A tyrosine stood out from one helix of the target, the UPF0102 protein KC678_05415 from a Candidatus Dojkabacteria bacterium, and the binder, a 115-residue nanobody, started with all three CDRs against it. Every effect described here came from evaluating a computed structure, and nothing was measured.

Target: MDTRLQGGVFEYIACKYLQRKGYKLIQKNFYTKVGEIDLIFKDKDLTIFVEVKGLTKSFNNLLETVSKRKKKRLLATIYKWLLVNNKQDTFWRIDFLGIILKENKYIVTHIQNIDMNSI

Starting binder: QVQLQESGGGLVQAGGSLRLSCAVSGILIRDSLMYWYRQAPGKQRELVAIINDLGTTQYADSAKGRFTISRDNTKNTVYLQMDNLKPEDTAVYYCNALDFLTPYWGQGTQVTVSS

Here is the predicted structure of the unmutated complex.
């Protein structure tokens, strides 16, 4: 029963979900030597950095289980993306998508505008 | 209303080839993740091959180099070309689609490889 993680299923669902909300995909899988960003979208002038995770249980406390090291790497990667794309002066936010398979259907939990400085 | 209908199974001798087809109606395969699974008697269903909505493919280790997944978006049909078949490939082969949040399954087609 590990097929739910194959073929980029969470990335596929996340892209379709955000596009149906009217957001425009900018980039998938931006990598640096210190981290990566799963998806990057825009909504008008707003840049949205999206982290996608498959869940095996409820979404509660998922953000609390992310290590401080991983949070720092994500922010460093975001700042590098902003610099490379000359977007340092634009509005941006971080969103999280949790995806779980329940009763033979995927369910998306979307948390907008995560404050990584307080986490 | 969504239907996945597999065909092309049958009896073949070891070393032979078969081409499976999955005709899809009610959804567009170009917007879906498409899979082939198989299940041998007494075993768990296992992944064989994937073709994603961008046409990128992935294979289970047991299928690499022998099996090829492909699609024809105009006919809304997914294929599995199986070459150099072995008795261990004997199974019911299932087509599976993920259309956004909803998975769909075909009824399966039997492949039997005799030594």
């Amino acid at each position: 029963m590990d097929t739910r993680l194959q073929g980029g299923v969470f990335e596929y669902i996340a892209c379709k979900y955000l596009q149906r909300k009217g957001y425009k995909l900018i980039q998938k899988n931006f990598y640096t030597k210190v981290g990566e960003i799963d998806l990057i979208f825009k909504d008008k002038d707003l840049t949205i950095f999206v982290e996608v995770k498959g869940l095996t249980k409820s979404f509660n406390n998922l953000l609390e289980t992310v290590s401080k090291r991983k949070k720092k790497r994500l922010l460093a990667t975001i700042y590098k993306w902003l610099l490379v794309n000359n977007k340092q002066d634009t509005f941006w936010r971080i969103d999280f998508l949790g995806i779980i398979l329940k009763e033979n259907k995927y369910i998306v939990t979307h948390i907008q505008n995560i404050d990584m400085n307080s986490i | 209303q969504v239907q996945l209908q597999e065909s092309g199974g049958g009896l073949v001798q070891a070393g032979g080839s078969l081409r499976l087809s999955c005709a899809v109606s009610g959804i567009l395969i170009r917007d879906s993740l498409m899979y082939w699974y198989r299940q041998a008697p007494g075993k768990q269903r296992e992944l064989v091959a994937i073709i994603n909505d961008l046409g990128t493919t992935q294979y289970a280790d047991s299928a690499k180099g022998r099996f090829t997944i492909s699609r024809d978006n105009t006919k809304n049909t997914v294929y599995l070309q199986m070459d150099n078949l072995k008795p261990e490939d004997t199974a019911v082969y299932y087509c599976n689609a993920l259309d956004f949040l909803t998975p769909y399954w075909g009824q399966g087609t039997q492949v039997t490889v005799s030594s």

Numbering runs sequentially along each chain, with no antibody scheme. The tyrosine was target Y12. Binder L33, D53 and L98 packed around it, and the backbones of binder D31, L98 and F100 hydrogen-bonded to it. From CDR3, F100 lay against target K16, Y17 and R20, while L101 paired with the target strand at Y106. Each round tested a swap in the binder against the reference, the best design up to then, which was initially the starting sequence.

The first round tried L33F in CDR1, which made the binder stick less tightly in the prediction. Leucine had packed against target V9 and Y12. Phenylalanine kept Y12 but traded V9 for G8, and binder L101 lost touch with target K105. The flat ring probably fitted this stretch of helix less well than a branched aliphatic chain.

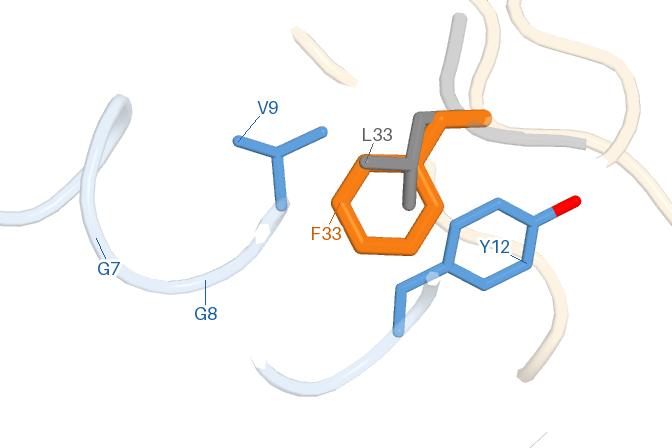
L33F, with the old side chain in gray, the new one in orange, and target G8, V9 and Y12 in blue. These views use one predicted model apiece and draw its polar contacts as dashes; the description keeps to bonds found in a majority of the models.

With N52G, in CDR2, modelled binding moved downward from the reference. Neither asparagine nor glycine held a steady contact with the target, so the contacts did not explain the drop. Glycine may have left the loop too flexible.

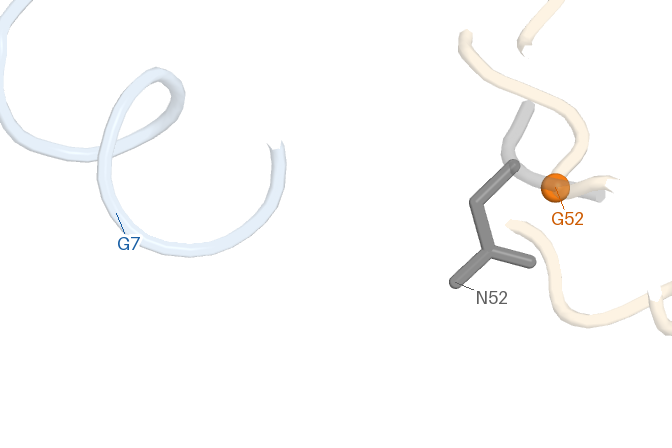
N52G, shown with target G7.

The binder carrying D53G, one position along, underperformed the reference in predicted binding. Aspartate had rested against target Y12, whereas glycine made no lasting contact. Removing the side chain presumably left part of the tyrosine uncovered.

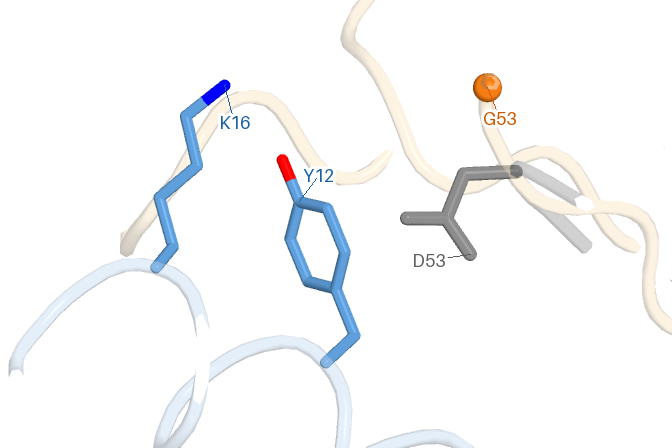
D53G, shown with target Y12 and K16.

Against the reference, L101Y in CDR3 was computed to bind worse. Leucine had packed on target K105 and Y106, with a backbone-to-backbone hydrogen bond to Y106. Tyrosine kept all of this and also reached target I13 and Y17, but binder F100 lost its own contact with Y17. The new ring seemed to compete with its neighbor for space.

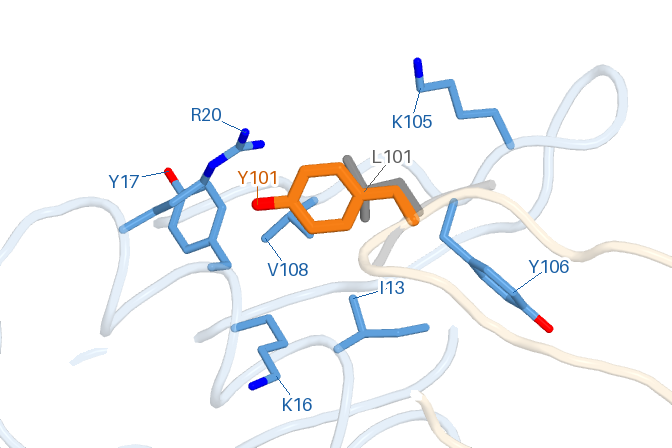
L101Y, shown with target I13, Y17, K105 and Y106.

The predicted outcome for the CDR3 swap F100L was a large loss. Phenylalanine had spread across target K16, Y17 and R20, where a ring can lie against both the tyrosine and the long stems of the basic residues. With leucine, the complex could not be modelled reliably, so there were no new contacts to interpret.

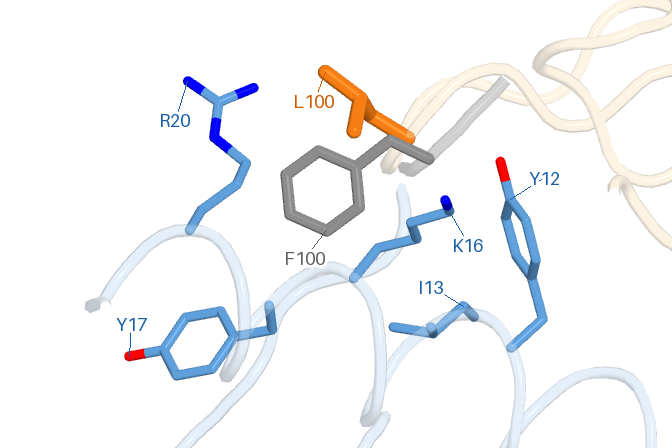
F100L, shown with target Y12, K16, Y17 and R20.

L101V was expected to leave the binder holding on about as tightly as before. Valine kept the backbone bond and the packing with target Y106 but gave up K105, while binder F100 gained a contact with target I13. A smaller branched side chain apparently sufficed here. With no gain, the reference kept leucine.

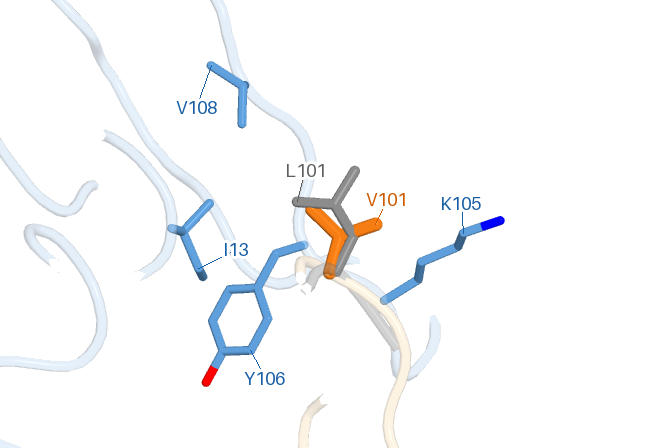
L101V, shown with target I13, K105 and Y106.

Put simply, L101M loosened the predicted grip. Methionine preserved the backbone bond and packing with target Y106, dropped K105, and extended to I13 and V108. Valine had shed K105 at no cost, so a likelier cause was the longer chain pushing toward I13, as tyrosine had.

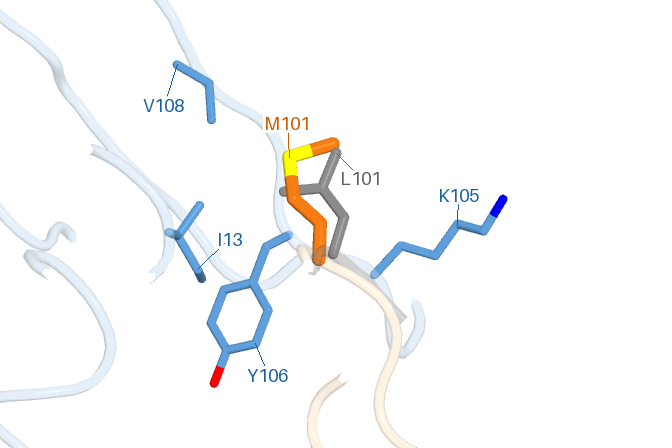
L101M, shown with target I13, K105, Y106 and V108.

After P103V, further along CDR3, modelled binding moved upward. Proline had only packed against target N104. Valine kept that contact, added packing on Y106, and formed a backbone-to-backbone hydrogen bond with N104. Proline has no amide hydrogen to donate, so replacing it plausibly let the loop pair further along the target's backbone.

The interface also adjusted around target Y12: binder N52 came to rest on it, and the backbone bonds from binder D31, L98 and F100 disappeared. P103V was carried forward into the new reference.

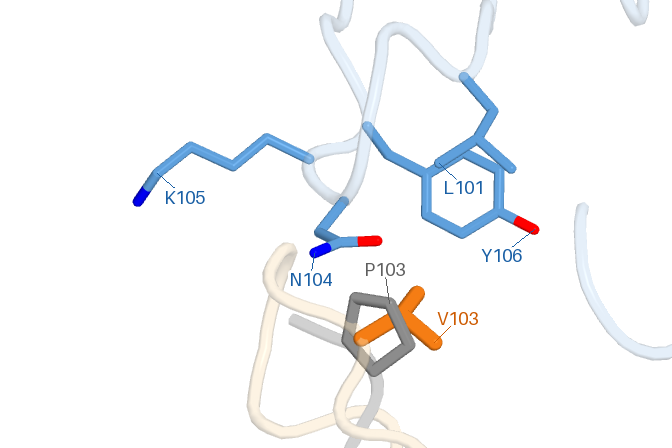
P103V, shown with target L101, N104, K105 and Y106.

On this background, the binder carrying F100L fell short of the reference in predicted binding. Where phenylalanine had covered target K16, Y17 and R20, leucine only grazed R20. The penalty was milder than on the starting design, perhaps because the added backbone pairing now helped hold CDR3 in place.

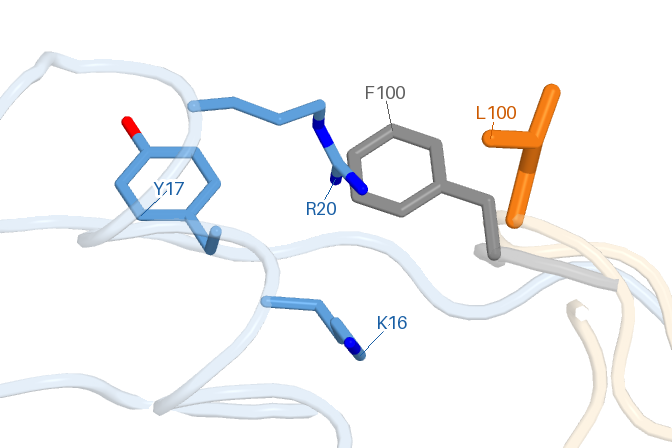
F100L on the P103V background, shown with target K16, Y17 and R20.

Compared with the reference, F100E was computed to bind about equally well. Like leucine, glutamate gave up the ring's packing and merely brushed target R20, so the contacts did not explain the difference between them. Its negative charge near target K16 and R20 may have compensated, although no salt bridge appeared. Phenylalanine stayed.

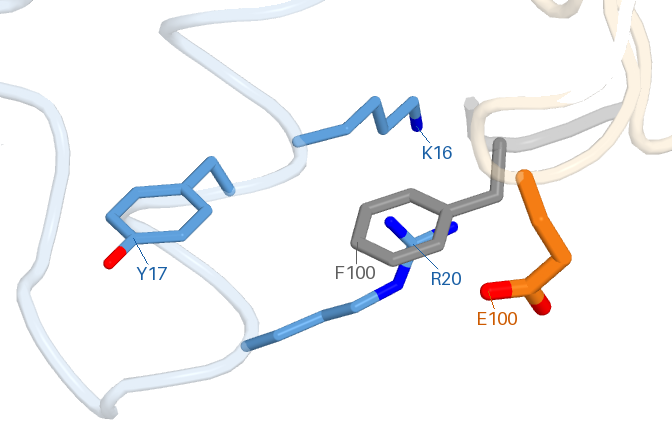
F100E, shown with target K16, Y17 and R20.

For V103Q in CDR3, the predicted result was a loss. Glutamine retained valine's backbone bond to target N104 and its packing on N104 and Y106, but the binder shifted on the target. Binder D31 and F100 regained their backbone bonds to Y12, and I50 touched target Q6. Meanwhile, binder N52 left Y12, framework D61 lost a salt bridge to target R4, and framework K64 moved away from that same arginine.

The backbone bond alone was evidently not enough to match valine, whose compact, branched shape may have seated the loop better.

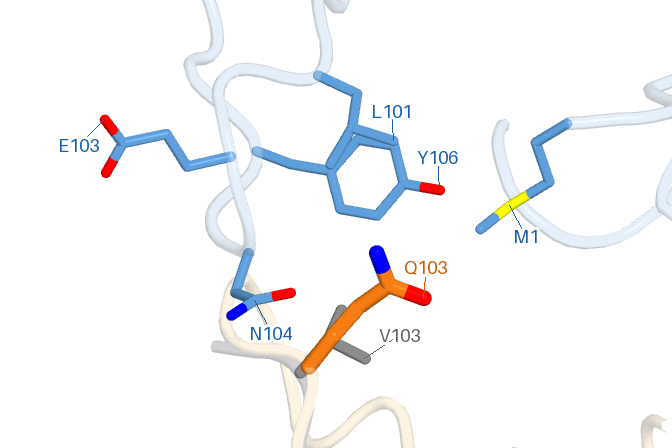
V103Q, shown with target L101, E103, N104 and Y106.

The CDR2 swap D53K was expected to leave the binder holding on far less tightly. In the reference, aspartate formed a salt bridge with target K16, and with lysine no dependable arrangement of the complex emerged. Replacing an attraction with a pair of neighboring positive charges was the likely cause.

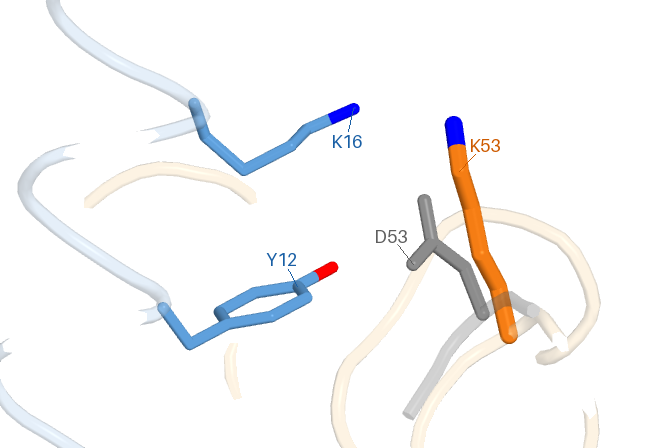
D53K, shown with target Y12 and K16.

V103N made the binder stick less tightly in the model. Asparagine kept the backbone bond and packing with target N104 but lost Y106. Binder T102 picked up target K105 and, as with glutamine, D31 and F100 bonded to Y12 again while N52 let go of it. Both polar amides thus trailed valine, which suggested a preference for a nonpolar, strand-favoring residue.

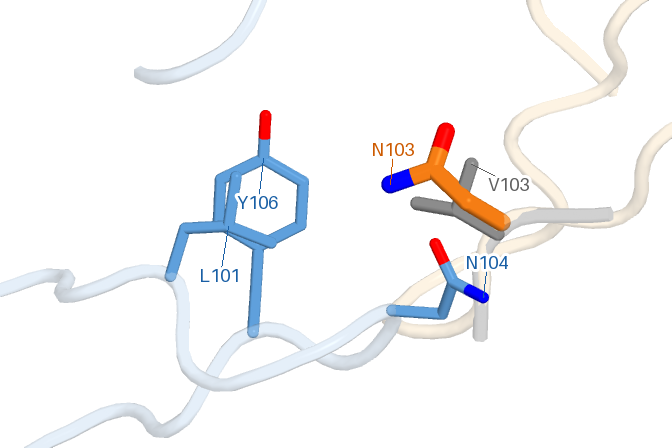
V103N, shown with target L101, N104 and Y106.

With L98F in CDR3, predicted binding moved sharply downward. Leucine had nestled among target Y12, I13 and Y106, where the helix met the strand. The phenylalanine variant could not be placed on the target with any certainty. The space was probably too tight for a rigid ring.

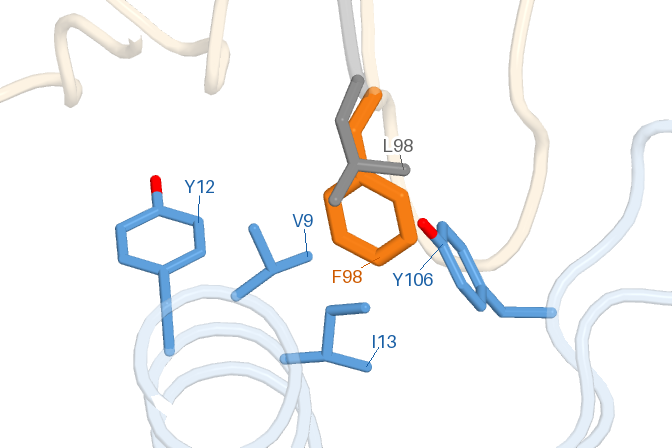
L98F, shown with target V9, Y12, I13 and Y106.

The binder carrying L101Y, now alongside V103, underperformed the reference in computed binding. Leucine had been packing on target Y106 and V108. Tyrosine kept Y106 and the backbone bond, left V108, and reached I13 and Y17, once more at the expense of the contact between binder F100 and Y17. The repeat on a different background strengthened the case for crowding.

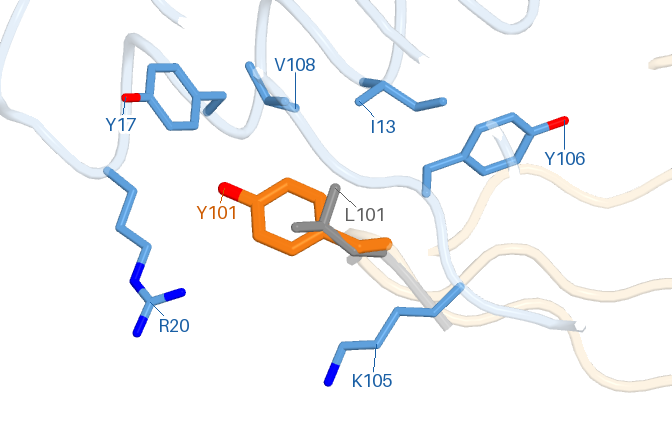
L101Y on the P103V background, shown with target I13, Y17, Y106 and V108.

Against the reference, F100Y in CDR3 was predicted to bind better. Tyrosine packed on the same target residues as phenylalanine, K16, Y17 and R20, so no new contact accounted for the gain. Its hydroxyl may have suited the polar, charged surroundings while the ring preserved the packing. F100Y joined P103V in the reference.

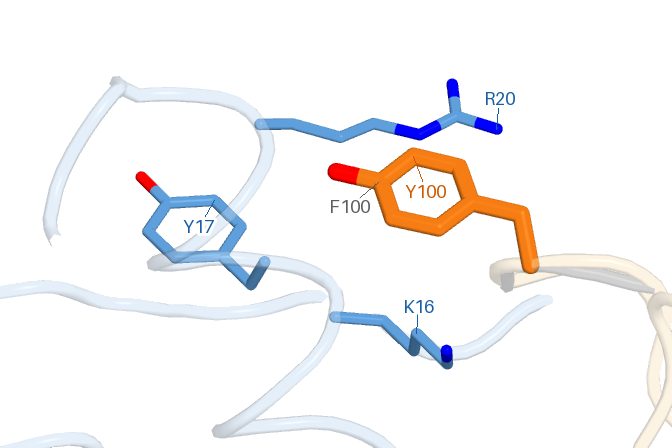
F100Y, shown with target K16, Y17 and R20.

The modelled outcome for S32N in CDR1 was a wash. Serine and asparagine both just skimmed target Y12, and the only addition was packing between binder V103 and target N104. This position seemed too peripheral for a modest polar change to matter, and serine was retained.

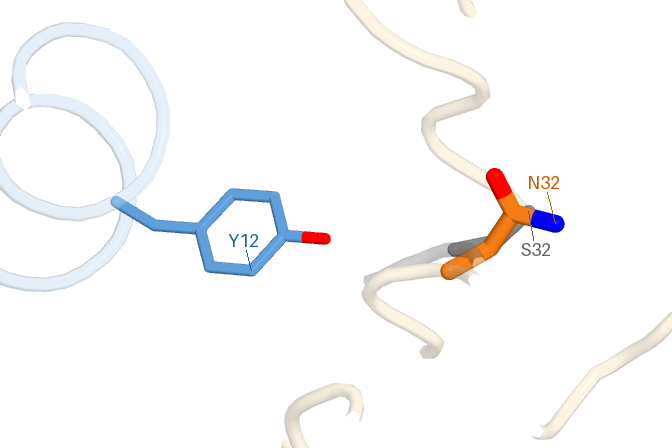
S32N, shown with target Y12.

L101W in CDR3 was expected to leave the binder much more weakly attached. Tryptophan kept the backbone bond to target Y106 but lost leucine's packing on it, lying instead against I13 and Y17. Binder Y100 also lost its contact with target K16. The bulkiest side chain tried here appeared both to abandon the strand and to disturb its neighbor.

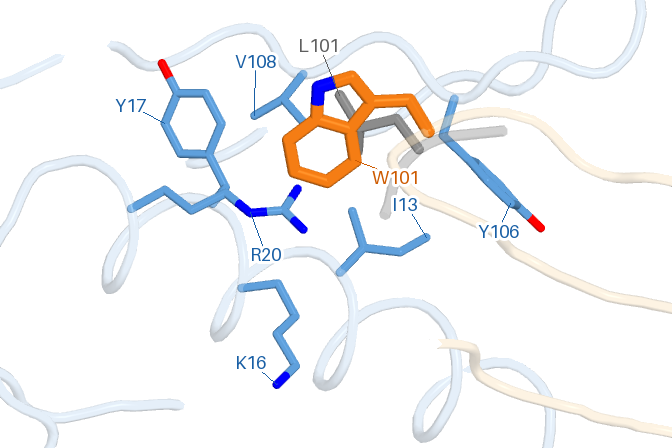
L101W, shown with target I13, K16, Y17 and Y106.

The best design overall carried P103V and F100Y. It was predicted to bind better than the starting nanobody, and its interface was modelled with confidence.

Final binder: QVQLQESGGGLVQAGGSLRLSCAVSGILIRDSLMYWYRQAPGKQRELVAIINDLGTTQYADSAKGRFTISRDNTKNTVYLQMDNLKPEDTAVYYCNALDYLTVYWGQGTQVTVSS

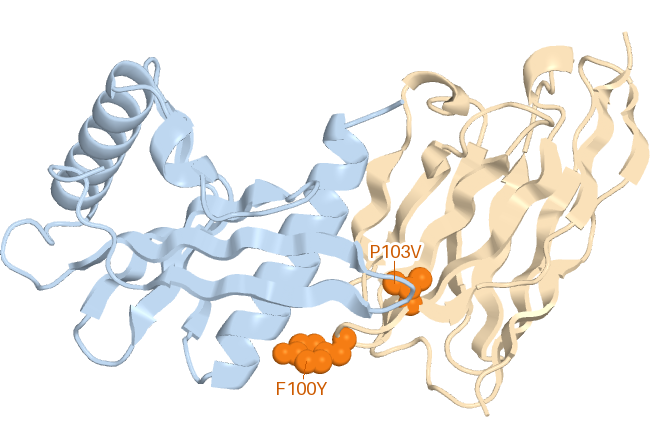
The whole final complex, with the target in pale blue, the binder in pale orange, and the side chains that differ from the start as orange spheres.

Along the target's helix, the predictions favored a close fit around Y12, with leucines at binder 33 and 98, asparagine at 52 and aspartate at 53, where it also paired with target K16. At binder 100 they favored tyrosine, lying across target K16, Y17 and R20. Glutamate matched phenylalanine there, so a ring was not the only workable choice, though hydrophobicity alone did not appear to be enough.

Along the strand, they favored backbone pairing from binder 101 to target Y106 and from binder 103 to target N104, supported by compact, branched, nonpolar side chains: leucine or valine at 101 and valine at 103. Binder L47, I50, Y59 and D61 also held the target's N-terminal end in the final model, but were never varied. Binder D61 sat near target D2, and binder K64 near target R4, both like-charge pairings whose cost went untested.

The predictions argued against phenylalanine at binder 33 or 98, glycine at 52 or 53, lysine at 53, leucine at 100, long or aromatic side chains at 101, and proline or polar amides at 103. They favored side chains that fitted the available space over those that simply touched more of the target.